Biochemist: The target is a bacterial type II secretion system protein E domain-containing protein, and the binder is a 70-residue minibinder.
Target sequence: MRDEETASIAVEASLTGHLVLSTLHTNSAPETVTRLLEIGLDPFSFSDSLICIVAQRLARRLCEECREIYRPDRQELAEIIAEYGEEQFAATGLVGNELVLARAVGCPSCGQTGYRGRLGIHEVLECTDSLRSLIKKRSETELIRRLAMDEGMTTLRQDGILKVFQGLTDIHEVRKVCLK
Starting binder sequence: QDEALPEVVVHFFLADEDSELVAALRALAVEMQANKPSNKEIMEKVVKFFKKMPFAMDGDDPTFTLFRNQ

Here is the predicted structure of the unmutated complex.
């Protein structure tokens, strides 16, 4: 109810010349598009007003003082790459057999947890002309997701995995916050 | 329009937020309006803001939707 009322007010305010930021609780940016259409936003007004959608998750950050850098075995690496999507991973330019990862250890600085602080995992859907057309047609979520990914969106899971490859967090944290 | 100011005056509707987040977003919006930004420029600045401030939304799994009148 609150998300629906907030979304309606946001769209109406944007029609009067305001820049409007609204929050919703959804599983992903593409699903937000279809959720807003289900709420009853007019597809033409919605597509003309939408700038972007940003989905966020928070994962724990590995403790920089004690994290252990290691080279993953073939099985671990293959599982992470499969979760990313093998075709999309190939397009990243990362070389799988050269990747190192980090794992939690625990020290006095992190209270023996192995983690200190948090980091954001983001999925950004840009409302391009192509996406605008899909919205006007009331396209299904998966078509919207595919287009956004083709245009450069990383999913929450993909963005999280890129941060795993940077040694900022681990795959367990990413799996925990990106269950869907 | 013969004025230099067809620029959108920006208001955020985060109705439950009397927070530092809302104040920071308003400051960002005022800054952006001064430069008559494109939608892409607005997106880039807002995304950069959220990447720098993830802790402002701690404990919540929000999706942010940004609109501007054509």
């Amino acid at each position: 109810m609150r998300d629906e009322e907030t979304a309606s007010i946001a769209v109406e305010a944007s029609l009067t010349g305001h820049l409007v930021l609204s929050t919703l609780h959804t599983n992903s940016a593409p699903e937000t598009v279809t959720r807003l259409l289900e709420i009853g936003l007019d597809p033409f007004s919605f597509s003309d007003s939408l700038i972007c959608i940003v989905a966020q998750r928070l994962a724990r950050r590995l403790c920089e003082e004690c994290r252990e850098i290691y080279r993953p075995d073939r099985q671990e690496l293959a599982e992470i790459i499969a979760e990313y999507g093998e075709e999309q991973f190939a397009a990243t330019g990362l070389v799988g057999n050269e990747l190192v990862l980090a794992r939690a250890v625990g020290c006095p600085s992190c209270g023996q947890t192995g983690y200190r602080g948090r980091l954001g995992i983001h999925e950004v859907l840009e409302c391009t002309d192509s996406l605008r057309s899909l919205i006007k047609k009331r396209s299904e979520t998966e078509l919207i997701r595919r287009l956004a990914m083709d245009e450069g969106m990383t999913t929450l899971r993909q963005d999280g995995i890129l941060k795993v490859f940077q040694g900022l967090t681990d795959i367990h944290e990413v799996r925990k916050v990106c269950l869907k | 329009q013969d004025e230099a100011l067809p620029e959108v005056v920006v208001h955020f509707f985060l109705a439950d937020e009397d927070s530092e987040l809302v104040a920071a977003l308003r400051a960002l919006a005022v800054e952006m309006q001064a430069n008559k930004p494109s939608n892409k420029e607005i997106m880039e600045k807002v995304v950069k803001f959220f990447k720098k401030m993830p802790f402002a939304m701690d404990g919540d799994d929000p999706t942010f939707t940004l609109f501007r009148n054509q």
What does the site look like?

Structural biologist: It is mostly greasy, with charges at its rim. Two target strands, around His18 to Leu24 and Ile51 to Leu58, offer Leu19, Leu21, Ile51 and Val54 as well as free backbone. Helix residues such as Ile9, Ala10 and Val11 add another oily patch, while His25, Arg57 and Glu126 supply polar and charged partners. The binder's second strand, residues 63 to 67, pairs with both target strands through its backbone, and its third helix, residues 39 to 51, packs alongside. Every verdict on binding here, like every structure, is computed, not measured.

Biochemist: The first round makes two edits on helix 3: phenylalanine 50 to glutamate and lysine 51 to leucine. Phe50 packs on the target's Leu21, and Lys51 rests on its His122. With both edits, is binding to the target tightened or loosened?

Structural biologist: Loosened, by the look of it, and by a wide margin, so the starting design remains the reference. The model settles on no reliable placement, so there are no new contacts to read. A negative charge facing oily Leu21 is a likely problem, but the round can't separate the two edits.

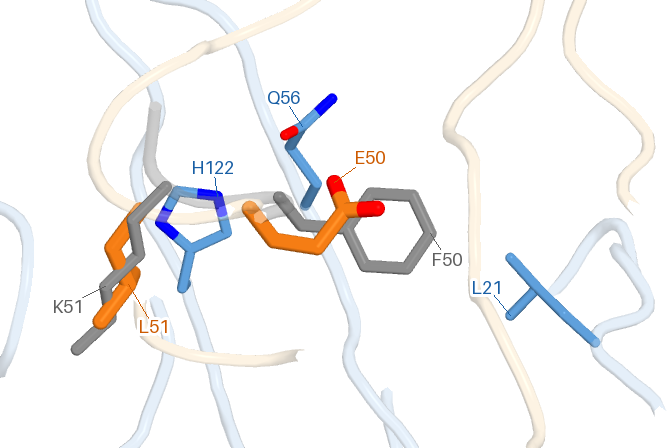
Close-up of phenylalanine 50 to glutamate and lysine 51 to leucine, with the old side chains gray, the new ones orange and the target's Leu21, Gln56 and His122 blue. Dashes in these pictures mark polar contacts in a single prediction; the description keeps to bonds found in a majority of the models.

Biochemist: Next, on strand 2, leucine 66 to phenylalanine. Leu66 packs on the target's Leu19, Leu21, Ile51 and Cys52, and its backbone pairs with Ile51 and Cys52. Is the edit favourable or unfavourable for binding?

Structural biologist: Neither; it looks neutral in the predictions, and the reference stays. Phe66 keeps the backbone pairing and the packing on Leu21 and Cys52, but gives up Leu19 and Ile51. Swapping one greasy side chain for another probably explains why so little changes.

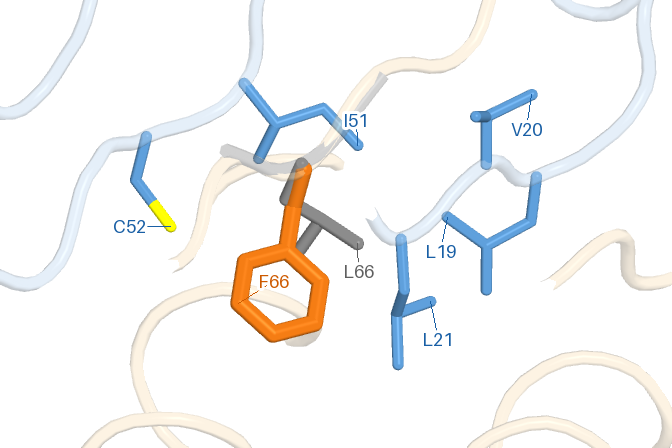
Close-up of leucine 66 to phenylalanine beside the target's Leu19, Val20, Leu21, Ile51 and Cys52.

Biochemist: Now a loop round: aspartate 58 to serine and aspartate 60 to glutamate. Asp58 has no steady target contact, while Asp60 hydrogen-bonds to the target's His25 and packs on it. What is the best estimate: do these edits strengthen, weaken or preserve binding?

Structural biologist: They preserve it, by this estimate, and the reference is unchanged. Glu60 holds on to both contacts with His25, and Ser58 is as idle as Asp58. The likely reason is that glutamate carries the same charge as aspartate.

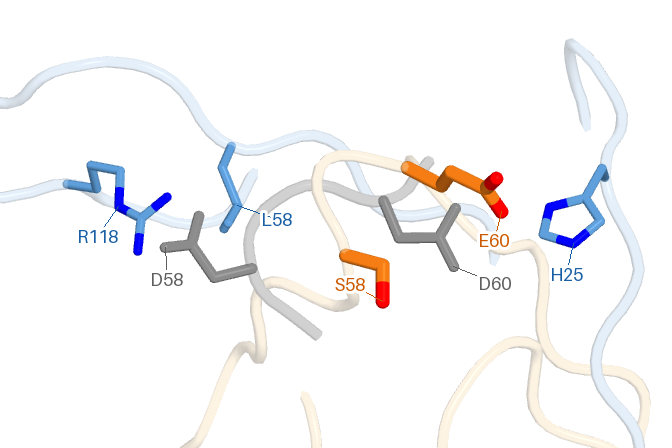
Close-up of aspartate 58 to serine and aspartate 60 to glutamate, with the target's His25, Leu58 and Arg118.

Biochemist: Phenylalanine 67 to tyrosine comes next, at the end of strand 2. Phe67 sits among the target's Ala10, Val11, Phe46, Ser49 and Leu50, and its backbone pairs with Val20. Is this edit likely to make the binder stickier toward the target?

Structural biologist: No, its stickiness is likely unchanged, and the reference stands. Tyr67 keeps every one of those contacts and also packs on Val20. Both side chains are aromatic and close in size, which probably accounts for the even result.

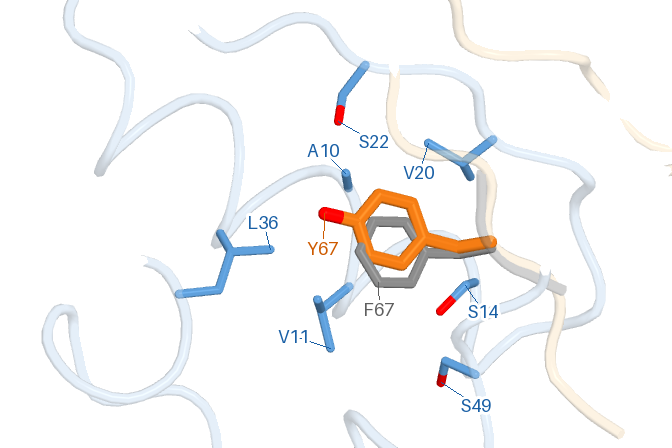
Close-up of phenylalanine 67 to tyrosine, with the target's Ala10, Val11, Ser14, Val20, Ser22, Leu36 and Ser49.

Biochemist: The next round pairs lysine 40 to arginine, on helix 3, with phenylalanine 64 to leucine, on strand 2. Lys40 forms a salt bridge with the target's Glu126. Phe64 packs on Thr23 and Val54, and its backbone pairs with Val54. Is the interaction likely to be reinforced?

Structural biologist: No, it is likely left as is, and the reference doesn't move. Arg40 keeps the salt bridge. Leu64 keeps the backbone pairing but packs on Leu21 instead of Thr23 and Val54. Presumably the pair is tolerated because one edit preserves charge and the other preserves greasiness.

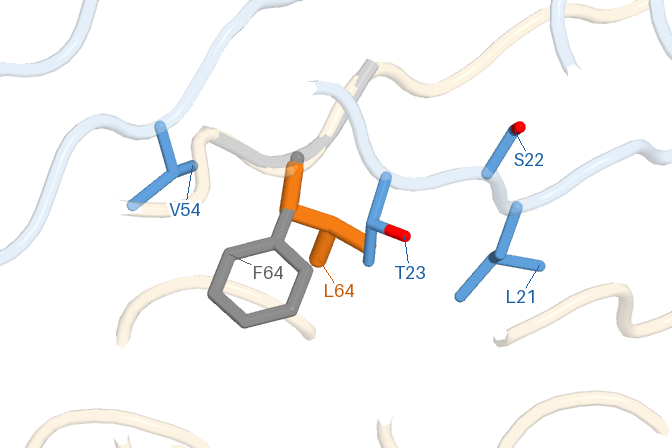
Close-up of phenylalanine 64 to leucine, with the target's Leu21, Ser22, Thr23 and Val54.

Biochemist: Two loop edits follow: proline 37 to alanine and alanine 56 to aspartate. Neither old residue has a steady contact with the target. What happens to predicted affinity?

Structural biologist: Predicted affinity rises, plainly rather than hugely, and the design carrying both edits becomes the reference. Asp56 now forms a salt bridge with the target's Arg118 and packs on Leu58, while Ala37 still touches nothing steadily. The new pairing of opposite charges is the likelier source of the gain, though the round doesn't test either edit alone.

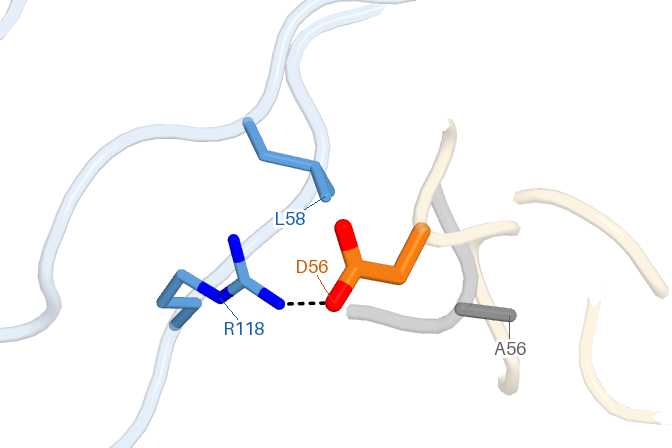
Close-up of alanine 56 to aspartate, with the old binder laid onto the new pose and the target's Leu58 and Arg118 shown.

Biochemist: From that reference, the next round takes isoleucine 42 to glutamine, on helix 3, and aspartate 56 to serine. Ile42 packs on the target's Leu19, and Asp56 has the contacts just described. Is binding tightened or loosened?

Structural biologist: Loosened, by the look of it, so Ile42 and Asp56 stay in the reference. Gln42 only grazes Leu19 and Ile51, and Ser56 only grazes Leu58 and Arg118. One edit puts a polar group against an oily surface and the other removes a charge; either could be responsible, or both.

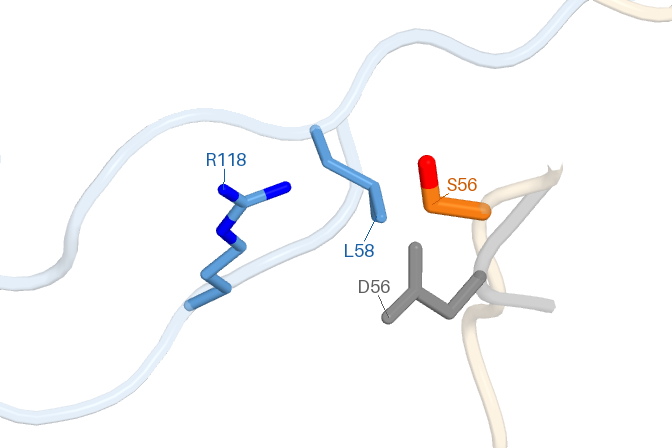
Close-up of aspartate 56 to serine, with the target's Leu58 and Arg118.

Biochemist: Histidine 11 to valine is a single edit on strand 1. His11 packs on the target's His18 and Val20, and its backbone pairs with Leu19 and Leu21. Is the edit favourable or unfavourable?

Structural biologist: Unfavourable, according to the predictions, and the reference keeps His11. Val11 retains only the backbone pairing with Leu21. Valine is smaller and has no ring, which may be why the packing on His18 and Val20 disappears.

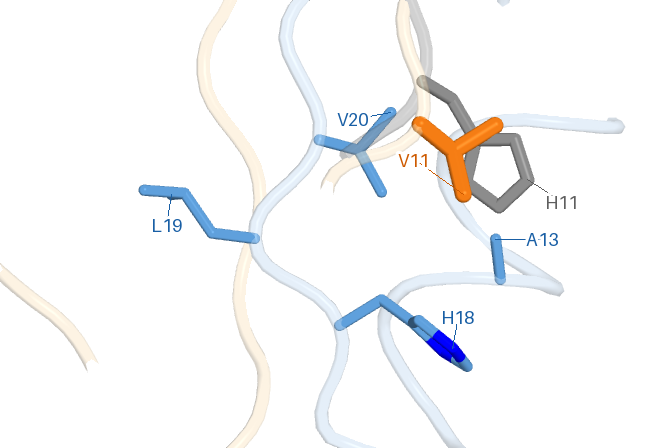
Close-up of histidine 11 to valine, with the target's Ala13, His18, Leu19 and Val20.

Biochemist: Alanine 29 to methionine is next, on helix 2. Ala29 makes only fleeting contact with the target's Leu19. Does the edit strengthen, weaken or preserve binding, as a best estimate?

Structural biologist: It strengthens binding, by this estimate, and Met29 joins the reference. The new side chain packs on both Leu19 and Leu21. A longer, greasy side chain filling space beside two leucines is the probable reason, and here a single edit accounts for the gain.

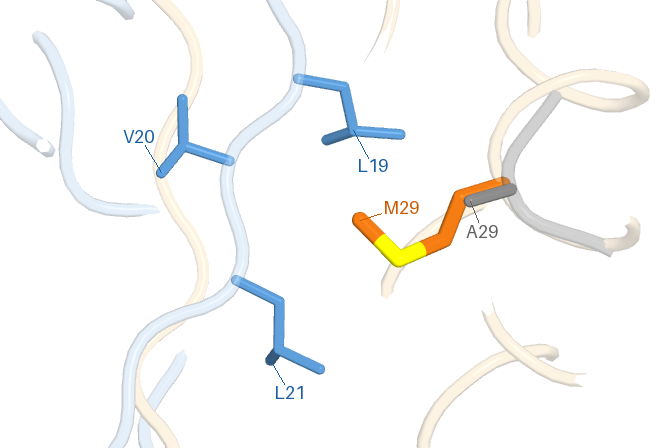
Close-up of alanine 29 to methionine, with the target's Leu19, Val20 and Leu21.

Biochemist: Back on helix 3, a round combines asparagine 39 to glutamine with isoleucine 42 to threonine. Asn39 packs on the target's Ile51, and Ile42 on Leu19. Is the binder likely to become stickier?

Structural biologist: No, it is likely less sticky, and the reference stays as it was. Yet Gln39 still packs on Ile51 and adds a hydrogen bond to Arg132, and Thr42 still touches Leu19. The contacts alone don't explain the drop; threonine's smaller, more polar side chain is one possible cause.

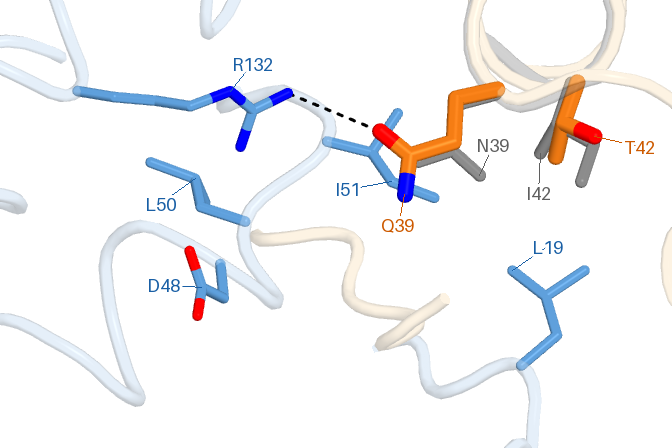
Close-up of asparagine 39 to glutamine and isoleucine 42 to threonine, with the target's Leu19, Asp48, Leu50, Ile51 and Arg132.

Biochemist: Strand 2 again, with threonine 63 to arginine and leucine 66 to tryptophan. Thr63 pairs with the target's Leu24 through its backbone, hydrogen-bonds to Thr26, and packs on Thr32 and Ala55. Leu66 has the same contacts as at the start. Is the interaction likely to be reinforced?

Structural biologist: No, it is likely undermined, and severely. The reference holds. The model offers no trustworthy pose, so the new side chains can't be assigned contacts. Both are much bulkier than the ones they replace, which may be too much for this closely paired strand, but the blame can't be divided.

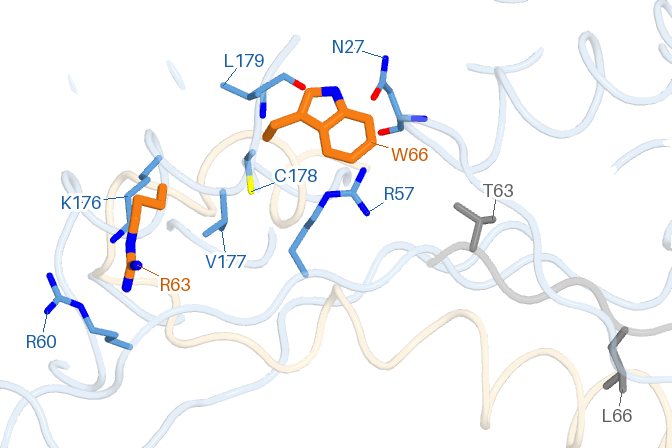
Close-up of threonine 63 to arginine and leucine 66 to tryptophan, with the variant laid onto the earlier design's pose and the target's Asn27, Arg57, Arg60, Lys176, Val177, Cys178 and Leu179 shown.

Biochemist: Then phenylalanine 67 to arginine together with arginine 68 to lysine. Phe67 still fills the oily patch around the target's Val11 and Phe46. Arg68 packs on Leu19 and Ile51, and its backbone pairs with Ser49. What happens to predicted affinity?

Structural biologist: Predicted affinity falls a long way, and the reference is retained. The whole pose shifts, and neither Arg67 nor Lys68 has a steady target contact. Placing a charge where an aromatic ring sat in a greasy patch is the likelier fault, since lysine at least keeps arginine's charge, but the edits aren't separated.

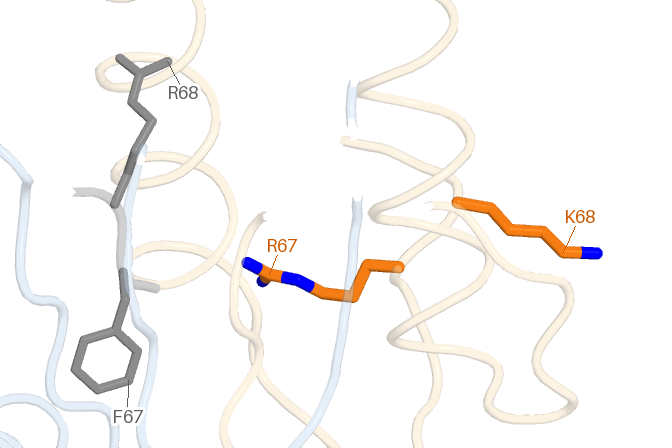
Close-up of phenylalanine 67 to arginine and arginine 68 to lysine, with the old binder laid onto the new pose and no target residue near enough to be drawn.

Biochemist: Near the start of the chain, proline 6 to glutamate and valine 9 to glycine come together. Pro6 makes a backbone hydrogen bond to the target's His18. Val9 pairs with Leu19 and Leu21 through its backbone and packs on Val20. Is binding tightened or loosened?

Structural biologist: Tightened, by the look of it, and both edits enter the reference. Oddly, the edited residues themselves lose contacts: Glu6 only skims His18, and Gly9 keeps just the pairing with Leu19. Nearby, His11 gains a hydrogen bond to His18, packs on it, and pairs with Leu19. Small glycine may give His11 room, but the contacts don't settle it.

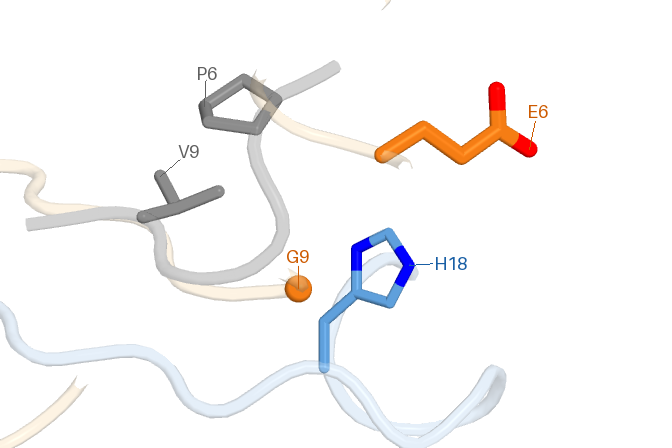
Close-up of proline 6 to glutamate and valine 9 to glycine, with the old binder laid onto the new pose and the target's His18 shown.

Biochemist: Now lysine 51 to alanine with phenylalanine 64 to tyrosine. Lys51 packs on the target's His122. Phe64 packs on Thr23 and Val54, and pairs with Val54 through its backbone. Is the round favourable or unfavourable?

Structural biologist: Unfavourable, as predicted, so the reference keeps Lys51 and Phe64. Ala51 hardly reaches His122. Tyr64 keeps the pairing and Thr23 but packs on Gln56 rather than Val54. Alanine's short side chain and tyrosine's added polarity are both plausible causes.

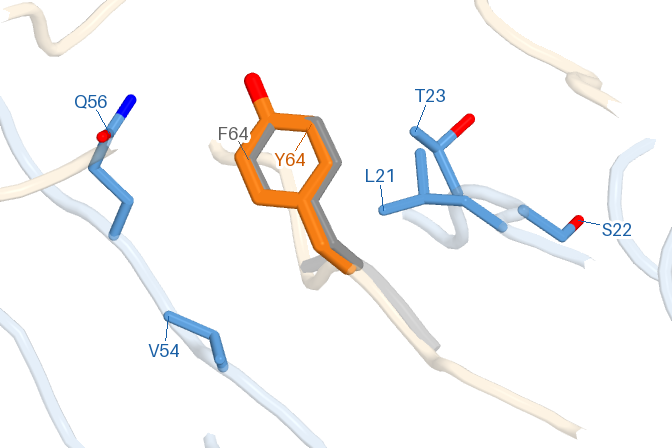
Close-up of phenylalanine 64 to tyrosine, with the target's Leu21, Ser22, Thr23, Val54 and Gln56.

Biochemist: Arginine 68 to phenylalanine is tried alone. In the current reference, Arg68 packs on the target's Gly17, His18 and Leu19, and its backbone pairs with Ser49. Does the edit strengthen, weaken or preserve binding?

Structural biologist: It weakens binding, by this estimate, and Arg68 remains. Phe68 keeps all those contacts and even adds Ile51, so its own contacts don't explain the loss. Elsewhere, His11 loses its hydrogen bond to His18. Losing arginine's positive charge may matter, though no salt bridge is seen there.

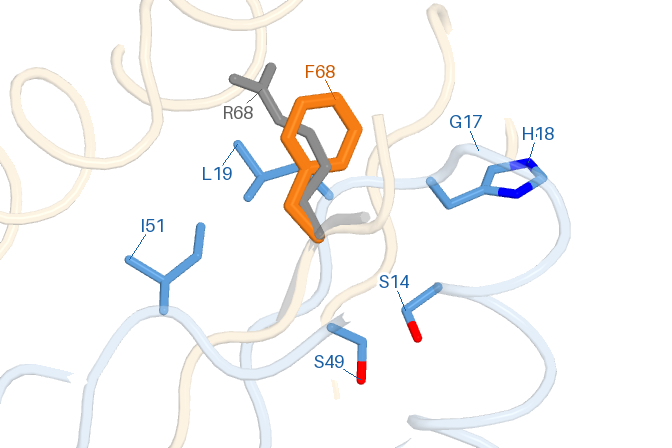
Close-up of arginine 68 to phenylalanine, with the target's Ser14, Gly17, His18, Leu19, Ser49 and Ile51.

Biochemist: Another pair: phenylalanine 50 to methionine and phenylalanine 64 to tryptophan. Phe50 packs on the target's Leu21 and Val54 and makes a backbone hydrogen bond to His122. Phe64's contacts are as before. Is the binder likely to be stickier?

Structural biologist: No, it is likely less sticky, and the reference is untouched. Met50 keeps its packing but loses the bond to His122. Trp64 keeps the pairing and Thr23, adds Leu21 and Gln56, and drops its packing on Val54. Tryptophan's extra bulk may fit poorly, but either edit could be at fault.

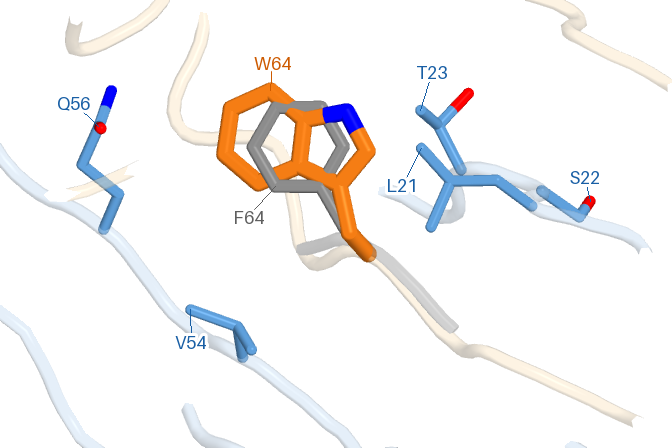
Close-up of phenylalanine 64 to tryptophan, with the target's Leu21, Ser22, Thr23, Val54 and Gln56.

Biochemist: Then proline 54 to glutamate, in a loop, with leucine 66 to phenylalanine. Pro54 packs on the target's Leu58 and Gly120, and Leu66 keeps its usual packing and pairing. Is the interaction likely to be reinforced?

Structural biologist: No, it is likely undermined, and the reference stays. Glu54 gains a salt bridge with Arg61 but loses Leu58 and Gly120. Phe66 loses only Leu19, while Lys40 loses its salt bridge with Glu126. Phenylalanine 66 looked neutral alone in the starting design, so the charged replacement for Pro54 is the likelier culprit, not a proven one.

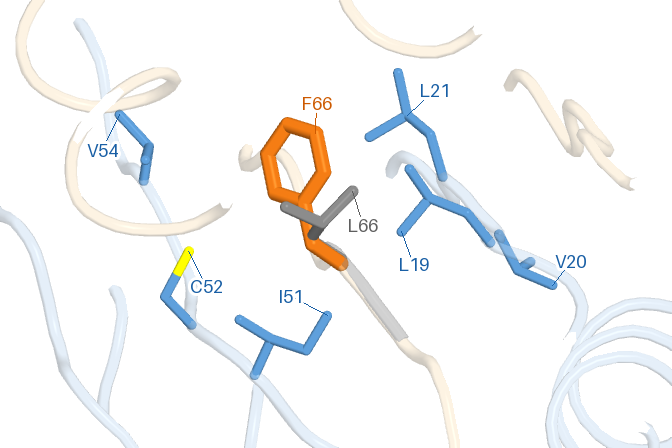
Close-up of leucine 66 to phenylalanine, with the target's Leu19, Val20, Leu21, Ile51, Cys52 and Val54.

Biochemist: Which design stands at the end?

Structural biologist: The reference from the glutamate 6 and glycine 9 round, which also carries Met29, Ala37 and Asp56. It is predicted to bind far better than the starting design, with a confidently modelled interface.
Final binder sequence: QDEALEEVGVHFFLADEDSELVAALRALMVEMQANKASNKEIMEKVVKFFKKMPFDMDGDDPTFTLFRNQ

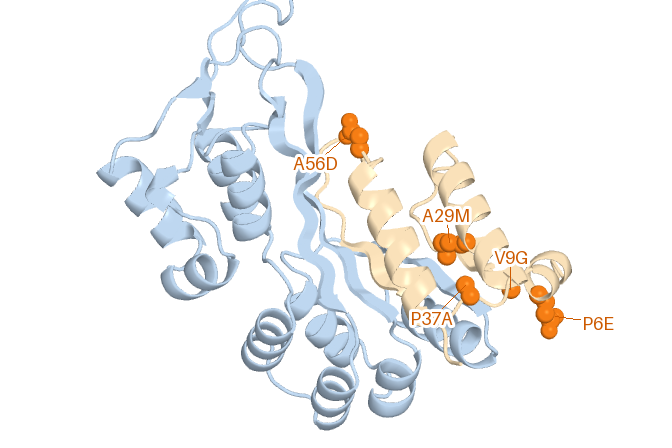
The whole final complex, with the target pale blue, the binder pale orange and the side chains that differ from the start shown as orange spheres.

Biochemist: So what does this target want from a binder?

Structural biologist: The predictions favor a greasy core. Position 29 wants a long, oily side chain against Leu19 and Leu21; that edit is tested alone. Position 42 seems to want isoleucine, since both rounds with a more polar residue there do worse, though always with a partner edit. Phenylalanine looks best kept at 50, where glutamate and methionine both appear in losing pairs.

On strand 2, position 67 wants an aromatic ring: tyrosine matches phenylalanine, while arginine features in a collapse. Position 66 accepts leucine or phenylalanine on its own, but tryptophan is suspect. Position 64 tolerates leucine, whereas tyrosine and tryptophan arrive only in weaker pairs.

Around the rim, charge should answer charge: a positive residue at 40 for Glu126, an acid at 60 for His25, and aspartate at 56 for Arg118, the last with some doubt because it never changes alone. His11 and Arg68 are worth keeping, since replacing either by itself weakens the prediction. What to avoid is charge facing the oily patches, oversized side chains on the paired strand and, more tentatively, trading Pro54's packing for a new salt bridge.